Pairing a minibinder with a strand of a 2OG-Fe(II) oxygenase

An exposed β-strand offers backbone hydrogen bonds, but a partner must displace water to make them and must also suit the side chains along the way. On this 2OG-Fe(II) oxygenase family protein from Pseudomonadota, those side chains mixed aromatic rings, amides and charges within a short stretch.

Target sequence: MVDEIRRRYGYAREIPTRDDSYLQYNHYRDDLRLGNSRYLQGKHEDGHLITVIKPNAPGLVLFQGDKECLVDIAKDQAIVISGSLLTELSDGEIQPTFHAVMNLTLPTARASIVYNVNVLSNIIPSFKQGRDIRMYDVANERHLEFGHAPYVVEQV

Starting binder, 69 residues: MRILEVREDDNTLEVNGKKIDLDELKPELGLDSDDRIERIQVMLTPSKDKIIIYIFIKGKPYPAVIKLD

Folding the sequences together gives this model.
């Protein structure tokens, strides 16, 4: 995915995602899903390049403005969404995908597996304007803005 | 360690074969027995082979954090 985007922009520089990309498991427990909350996780965007999401149950919504678009994918499919690191690299041409997890009050708890394609440790020139992007700073601003846990991984 | 295996029931979280008793975990994290765990997030960082667990507590703004090797 990242290599295809690079090719579309004629961007020769490699983007090293291996060391900063990570796998994530989320479990929305009964104390949350059996409550009165409309969302198991509220509207946000990720501070990554790309997020790959594989849920076990329905409830993922993507936003077009205030409209909630429920994702309907087969059991053997995943969804790929863009994050604000890609927005910064594309000089604003690729917009971040805002999303949430709706509380559909299903009989079983909802979980998801997520792969976050990321670059945090490097300064990377943007695709068209060549602006130096401090990837870690952009990612952390989005996490703080949306109330996510901050990155606490040591960068050694 | 490139595989992440998570099993969870009401009181037990198992990550890559390591079992964690959630009730016993609460005092280690400075939590009261009444604190309600709403969400669990487990992260694997392939480049560092570390596992980080975030325990989200009802009514608290930040999760408790556990690091596993």
């Amino acid at each position: 995915m990242v290599d295809e985007i690079r090719r579309r922009y004629g961007y020769a520089r490699e983007i090293p995602t291996r060391d900063d990309s990570y796998l994530q498991y989320n479990h929305y427990r009964d104390d949350l899903r059996l409550g009165n909350s409309r969302y198991l996780q509220g509207k946000h965007e990720d501070g990554h390049l790309i997020t790959v999401i594989k849920p076990n149950a329905p409830g993922l919504v993507l936003f077009q403005g205030d409209k909630e678009c429920l994702v309907d994918i087969a059991k053997d499919q995943a969804i790929v969404i863009s994050g604000s690191l890609l927005t910064e690299l594309s000089d604003g041409e690729i917009q971040p995908t805002f999303h949430a997890v709706m509380n559909l009050t299903l009989p079983t708890a909802r979980a998801s597996i997520v792969y976050n394609v990321n670059v945090l440790s490097n300064i990377i020139p943007s695709f068209k304007q060549g602006r130096d992007i401090r990837m870690y700073d952009v990612a952390n601003e989005r996490h703080l803005e949306f109330g996510h846990a901050p990155y606490v991984v040591e960068q050694v | 360690m490139r595989i992440l295996e998570v099993r969870e029931d009401d009181n037990t979280l198992e990550v890559n074969g390591k079992k964690i008793d959630l009730d016993e975990l609460k005092p280690e994290l400075g939590l009261d027995s009444d604190d309600r765990i709403e969400r669990i997030q487990v992260m694997l960082t392939p480049s560092k082979d570390k596992i980080i667990i975030y325990i989200f507590i009802k009514g608290k703004p930040y999760p408790a954090v556990i690091k596993l090797d």

All structures were predicted, and each outcome came from comparing computed interface scores, with nothing measured. In the starting design, the first reference, binder E38, I40, V42 and L44 paired through their backbones with target R29, H27, Y25 and L23, respectively. Each variant carried binder mutations and was compared with the reference it was made from, the best design up to that point.

1. Q41R and L44K altered the pairing strand, where binder Q41 had touched target Q24 and hydrogen-bonded to target N26, and L44 had paired with target L23. The score was essentially unchanged, and the reference stayed. Both new residues kept those contacts, suggesting some tolerance for long polar side chains. Binder R39 lost its hydrogen bonds at no evident net cost.

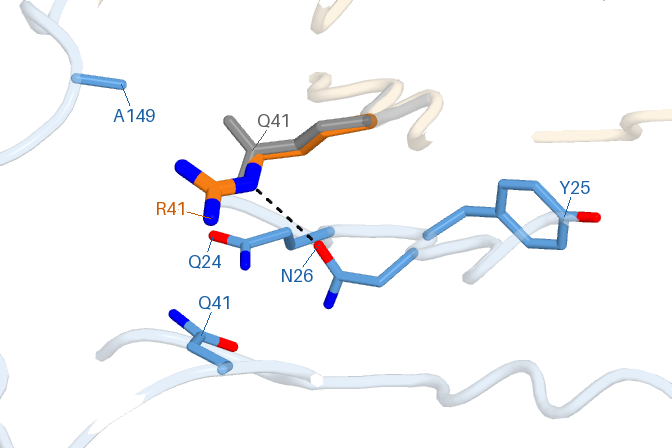
Q41R near target Q24 and N26, with the old side chain gray, the new one orange and target residues blue. The close-ups each come from a single predicted structure, whose polar contacts are dashed; the discussion ignores those that don't recur across predictions.

2. R39L, Q41L and V42F came together. R39 had hydrogen-bonded to the target's N26 and Q41, binder Q41 to target N26, and V42 had rested on target Y25. The variant was far inferior by the score and could not be placed reliably. Removing polar partners, crowding the tyrosine or both may have been responsible.

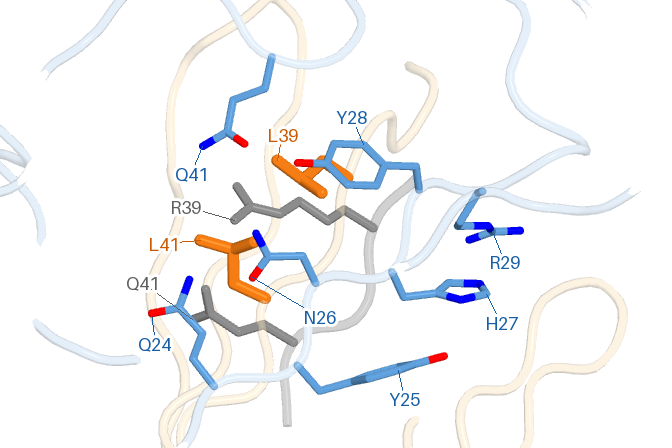
R39L and Q41L beside target N26, Y28 and Q41.

3. E8F, T45M and K48I replaced a glutamate that had hydrogen-bonded to target H27 and formed a salt bridge with target R29, a threonine that had grazed target Y22, and a lysine with no lasting contact. Together they were predicted to diminish binding. F8 lay against target H27 and R29, and M45 against target Y22, but nonpolar contact probably could not replace the carboxylate's interactions.

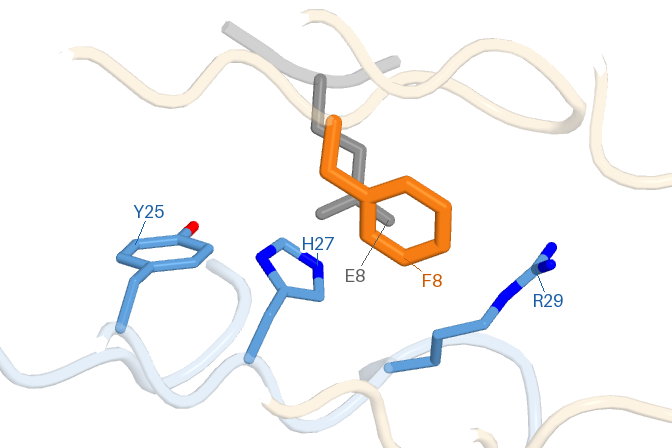
E8F among target Y25, H27 and R29.

4. R39Q changed the arginine that had reached the target's N26, Y28 and Q41, and P46L changed a loop proline resting on target Y22. The pair was superior by the score, and both mutations entered the reference. Q39 stayed against target Y28, while L46 made a backbone hydrogen bond with target S21 and touched target S21, L23 and Y115. Leucine has the backbone NH that proline lacks, plus longer nonpolar reach, which plausibly extended the interface, although neither mutation was tested alone.

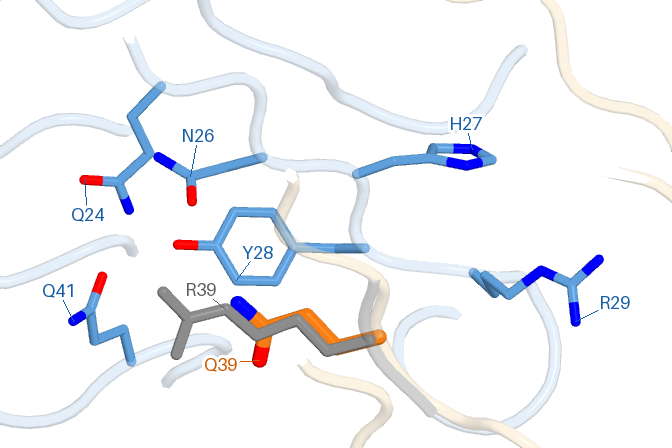
R39Q beside target N26, Y28 and Q41.

5. R36Y, I40D and L44I affected a salt bridge to target D31, a residue paired with target H27, and another paired with target L23. Predicted binding diminished sharply, and no dependable complex emerged. Losing the salt bridge may have mattered, as may putting aspartate, a charged and poor strand former, in the middle of the pairing.

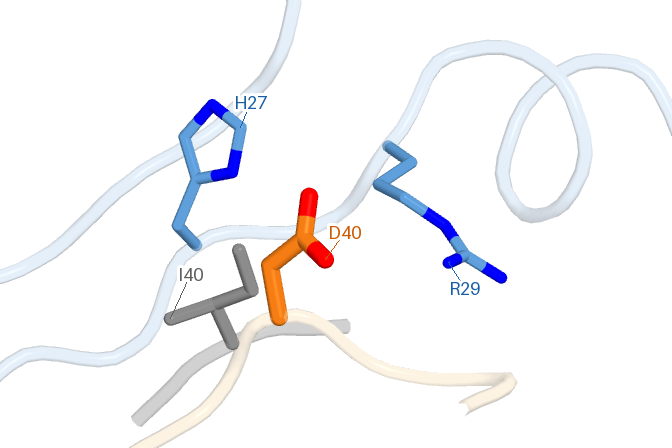
I40D with target H27 and R29.

6. R2F and Q41T replaced an arginine that had only brushed target L23 and the glutamine bonded to target N26. This variant was inferior by the score. F2 found no regular partner, whereas T41 kept the hydrogen bond and touched target Q24. Binder L4 and V6 changed partners, hinting that the cost lay in a disturbed N-terminal segment.

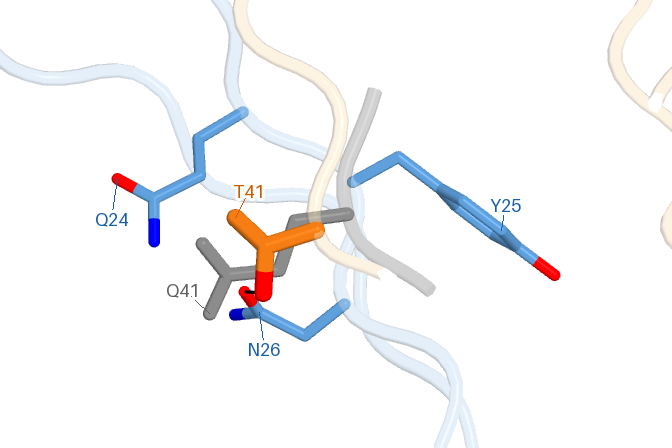
Q41T facing target Q24, Y25 and N26.

7. R2T, Q39P and V42I altered that peripheral arginine and the residues lying against target Y28 and Y25. By the score the result was greatly inferior, with no trustworthy placement of the binder. Proline was the likeliest cause, since its ring and missing NH disrupt strands, but the other mutations could have contributed.

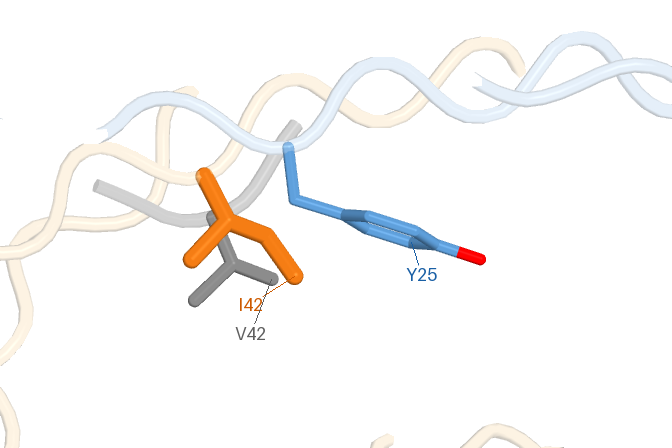
V42I next to target Y25.

8. E8P, D10Q and R36D changed three charged residues. E8 had engaged target Y25, H27 and R29, D10 had a backbone hydrogen bond with target R29, and R36 had bridged to target D31. The combination was predicted to diminish binding severely, leaving the bound arrangement uncertain. Proline in a strand and like charges near target D31 were both plausible liabilities.

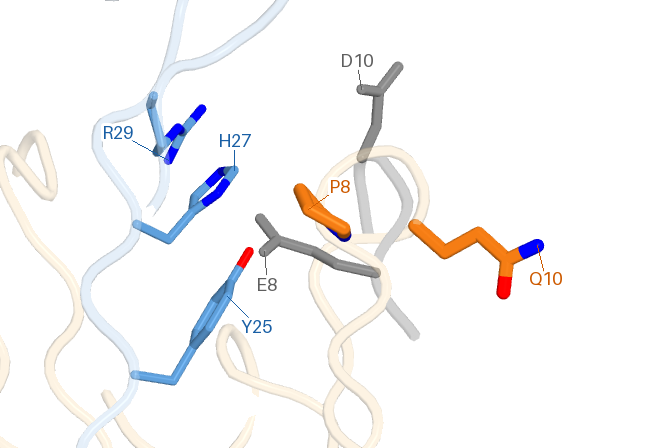
E8P and D10Q near target Y25, H27 and R29.

9. L4I, E38Q and Q41H involved the leucine against target L23 and Q24, the glutamate paired with target R29, and the glutamine bonded to target N26. The variant scored as far inferior. Q38 kept its pairing, but I4 retained only target L23, and H41 met target N26 and F146 without the hydrogen bond. Binder L46 also lost its bond to target S21, so several small losses may have accumulated.

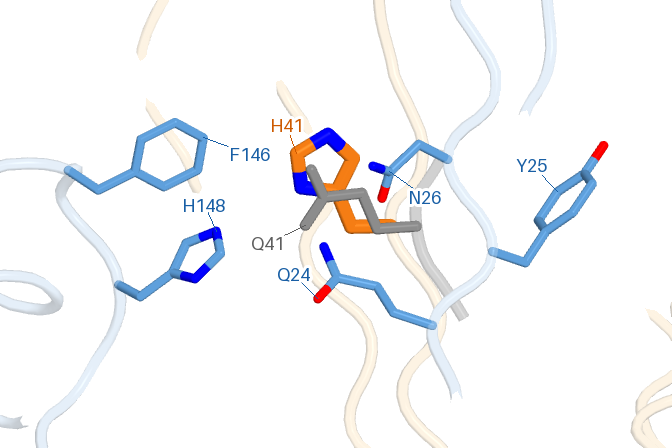
Q41H with target N26, F146 and H148.

10. Q41T returned with M43E, at positions that had contacted target N26 and target Y22 and Q24, respectively. Predicted binding stayed about level, and neither mutation was kept. T41 preserved the hydrogen bond and E43 added one to target Q24, perhaps offsetting those lost by binder E8 and L46. Threonine's tolerance here cast further suspicion on R2F in variant 6.

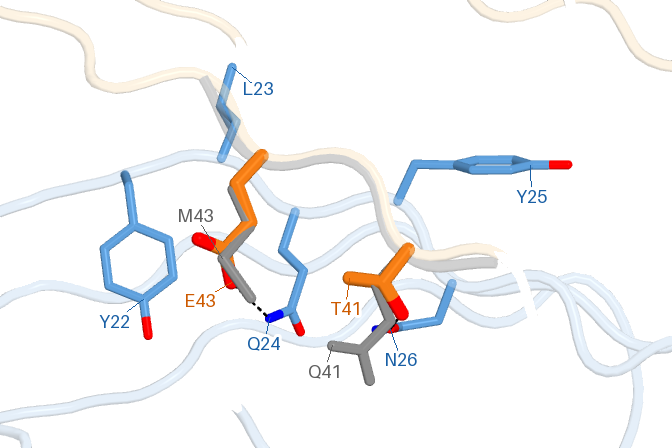
M43E and Q41T along target Y22, Q24 and N26.

11. I37Y and Q39N replaced side chains resting on target R29 and Y28. A large drop in binding was predicted. Both new residues kept those neighbors, but the binder shifted, and E8 lost its salt bridge to target R29 and its hydrogen bond to target Y25. The bulkier ring or the shorter amide may have forced that movement.

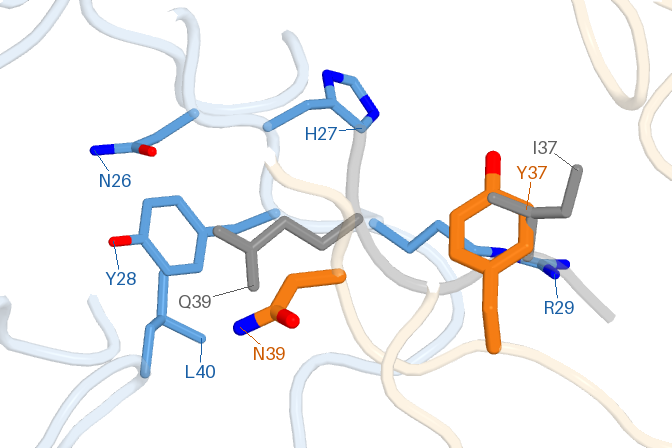
Q39N and I37Y near target Y28 and R29.

12. Q39R restored the original residue where glutamine had touched target Y28, and V42L lengthened the side chain on target Y25. The score marked the pair as inferior. R39 regained its hydrogen bond to target N26 and L42 kept valine's contacts, but binder L4 and M43 drew away from target Q24. The contacts did not reveal which mutation was responsible.

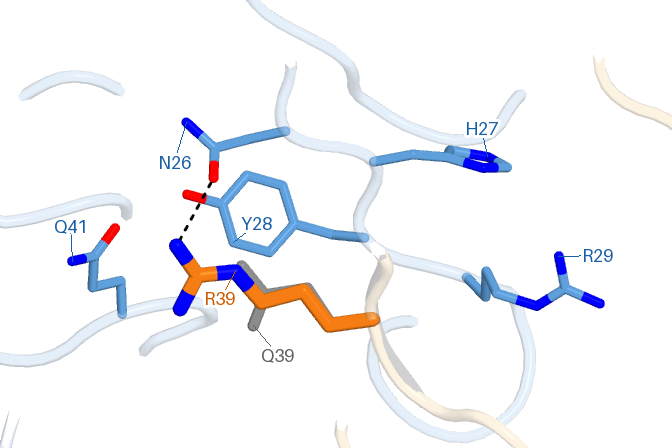
Q39R beside target N26 and Y28.

13. E8Q, R36K and L44F changed the salt-bridge partners of target R29 and D31 and the residue paired with target L23. They were predicted to diminish binding greatly. Q8 still touched target H27, K36 touched target D31, and F44 stayed paired, yet both salt bridges and position 8's hydrogen bonds disappeared. Proximity alone seemed insufficient, even with lysine preserving the positive charge.

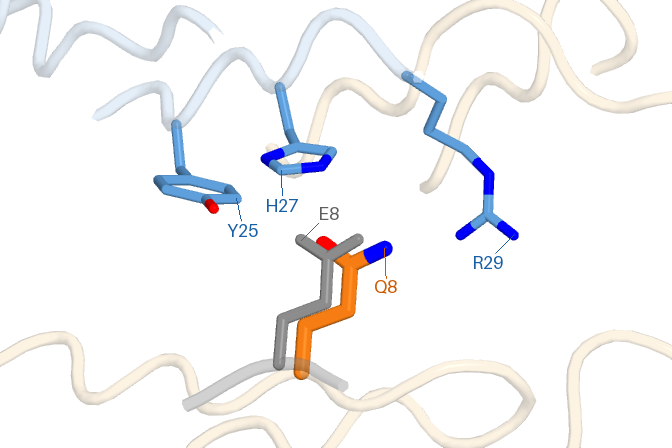
E8Q among target Y25, H27 and R29.

14. E38D shortened the residue paired with target R29, while Q41F replaced the amide bonded to target N26. The outcome was inferior by the score. D38 stayed paired and touched target L32, and F41 lay against target N26 and Y28. Covering the asparagine without offering a hydrogen bond may have been costly, and binder I37 also lost contact with target R29.

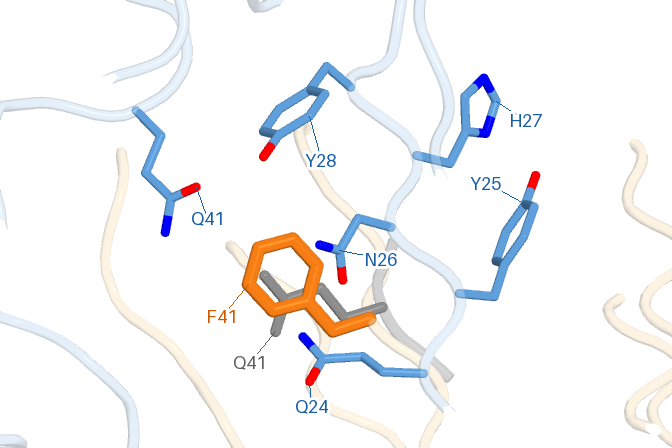
Q41F near target Q24, N26 and Y28.

15. E8S and I37D altered two neighbors of target R29, one through a salt bridge and the other through nonpolar contact. Predicted binding fell steeply, and no reliable docking remained. Serine was probably too short to replace glutamate, and a new acid at position 37 evidently did not compensate.

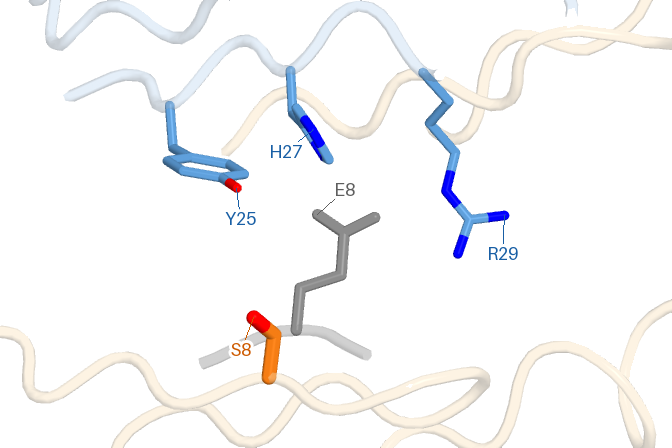
E8S near target Y25, H27 and R29, with the variant laid onto the reference pose.

16. I3Y, M43E and T45P replaced an isoleucine without a consistent contact, the methionine against target Y22 and Q24, and a threonine skimming target S21 and Y22. They were predicted to boost binding, and all three were kept. E43 retained methionine's contacts and hydrogen-bonded to target Q24, while Y3 and P45 made only glancing contact. Binder L4 reached target Y25, and Q39 bonded to target N26. Since M43E had brought no net gain alongside Q41T, Y3 or P45 may have helped by shaping the binder.

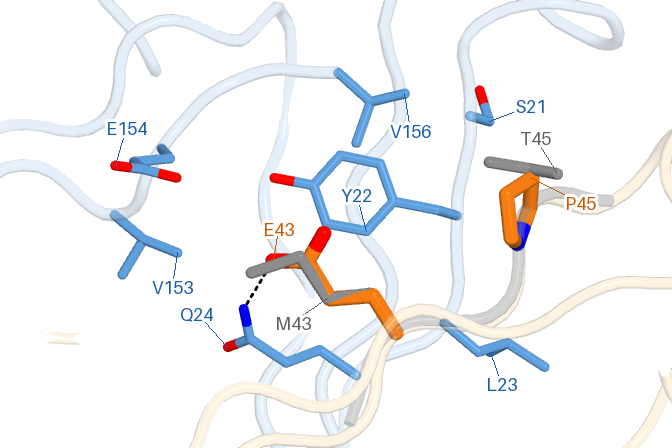
M43E and T45P beside target S21, Y22 and Q24.

Variant 16 was the best design overall, far superior to the start by the score and confidently modelled. It carried I3Y, R39Q, M43E, T45P and P46L.

Final binder: MRYLEVREDDNTLEVNGKKIDLDELKPELGLDSDDRIEQIQVELPLSKDKIIIYIFIKGKPYPAVIKLD

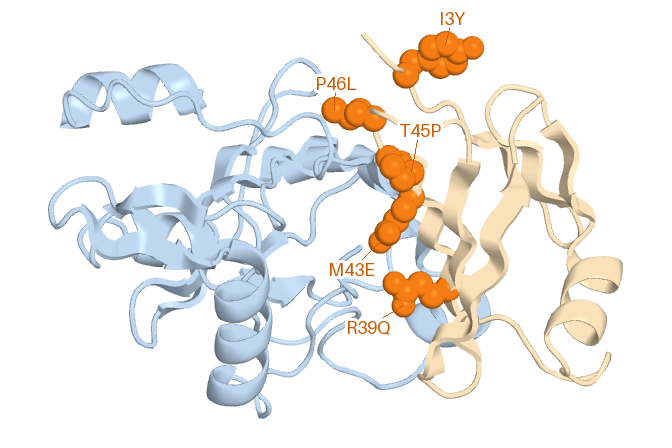
The final complex, with the target pale blue, the binder pale orange and side chains that differ from the start as orange spheres.

The predictions favored an intact binder strand pairing through positions 38, 40, 42 and 44, extended by leucine at 46 toward target S21, L23 and Y115. The best designs kept isoleucine at 40 and valine at 42, with nonpolar L4, V6 and I37 covering target L23, Y25 and R29. Polar side chains suited the intervening positions: glutamine at 39, glutamine or perhaps threonine or arginine at 41, and glutamate at 43, facing target Y28, N26 and Q24. Glutamate at 8 and arginine at 36 matched the charges of target R29 and D31, and every variant that changed either was inferior. The predictions also disfavored proline at 8 or 39, aspartate at 37 or 40, larger side chains at 37 or 42, and rings or leucine at 41. Because mutations always came in combinations, each preference remained an inference.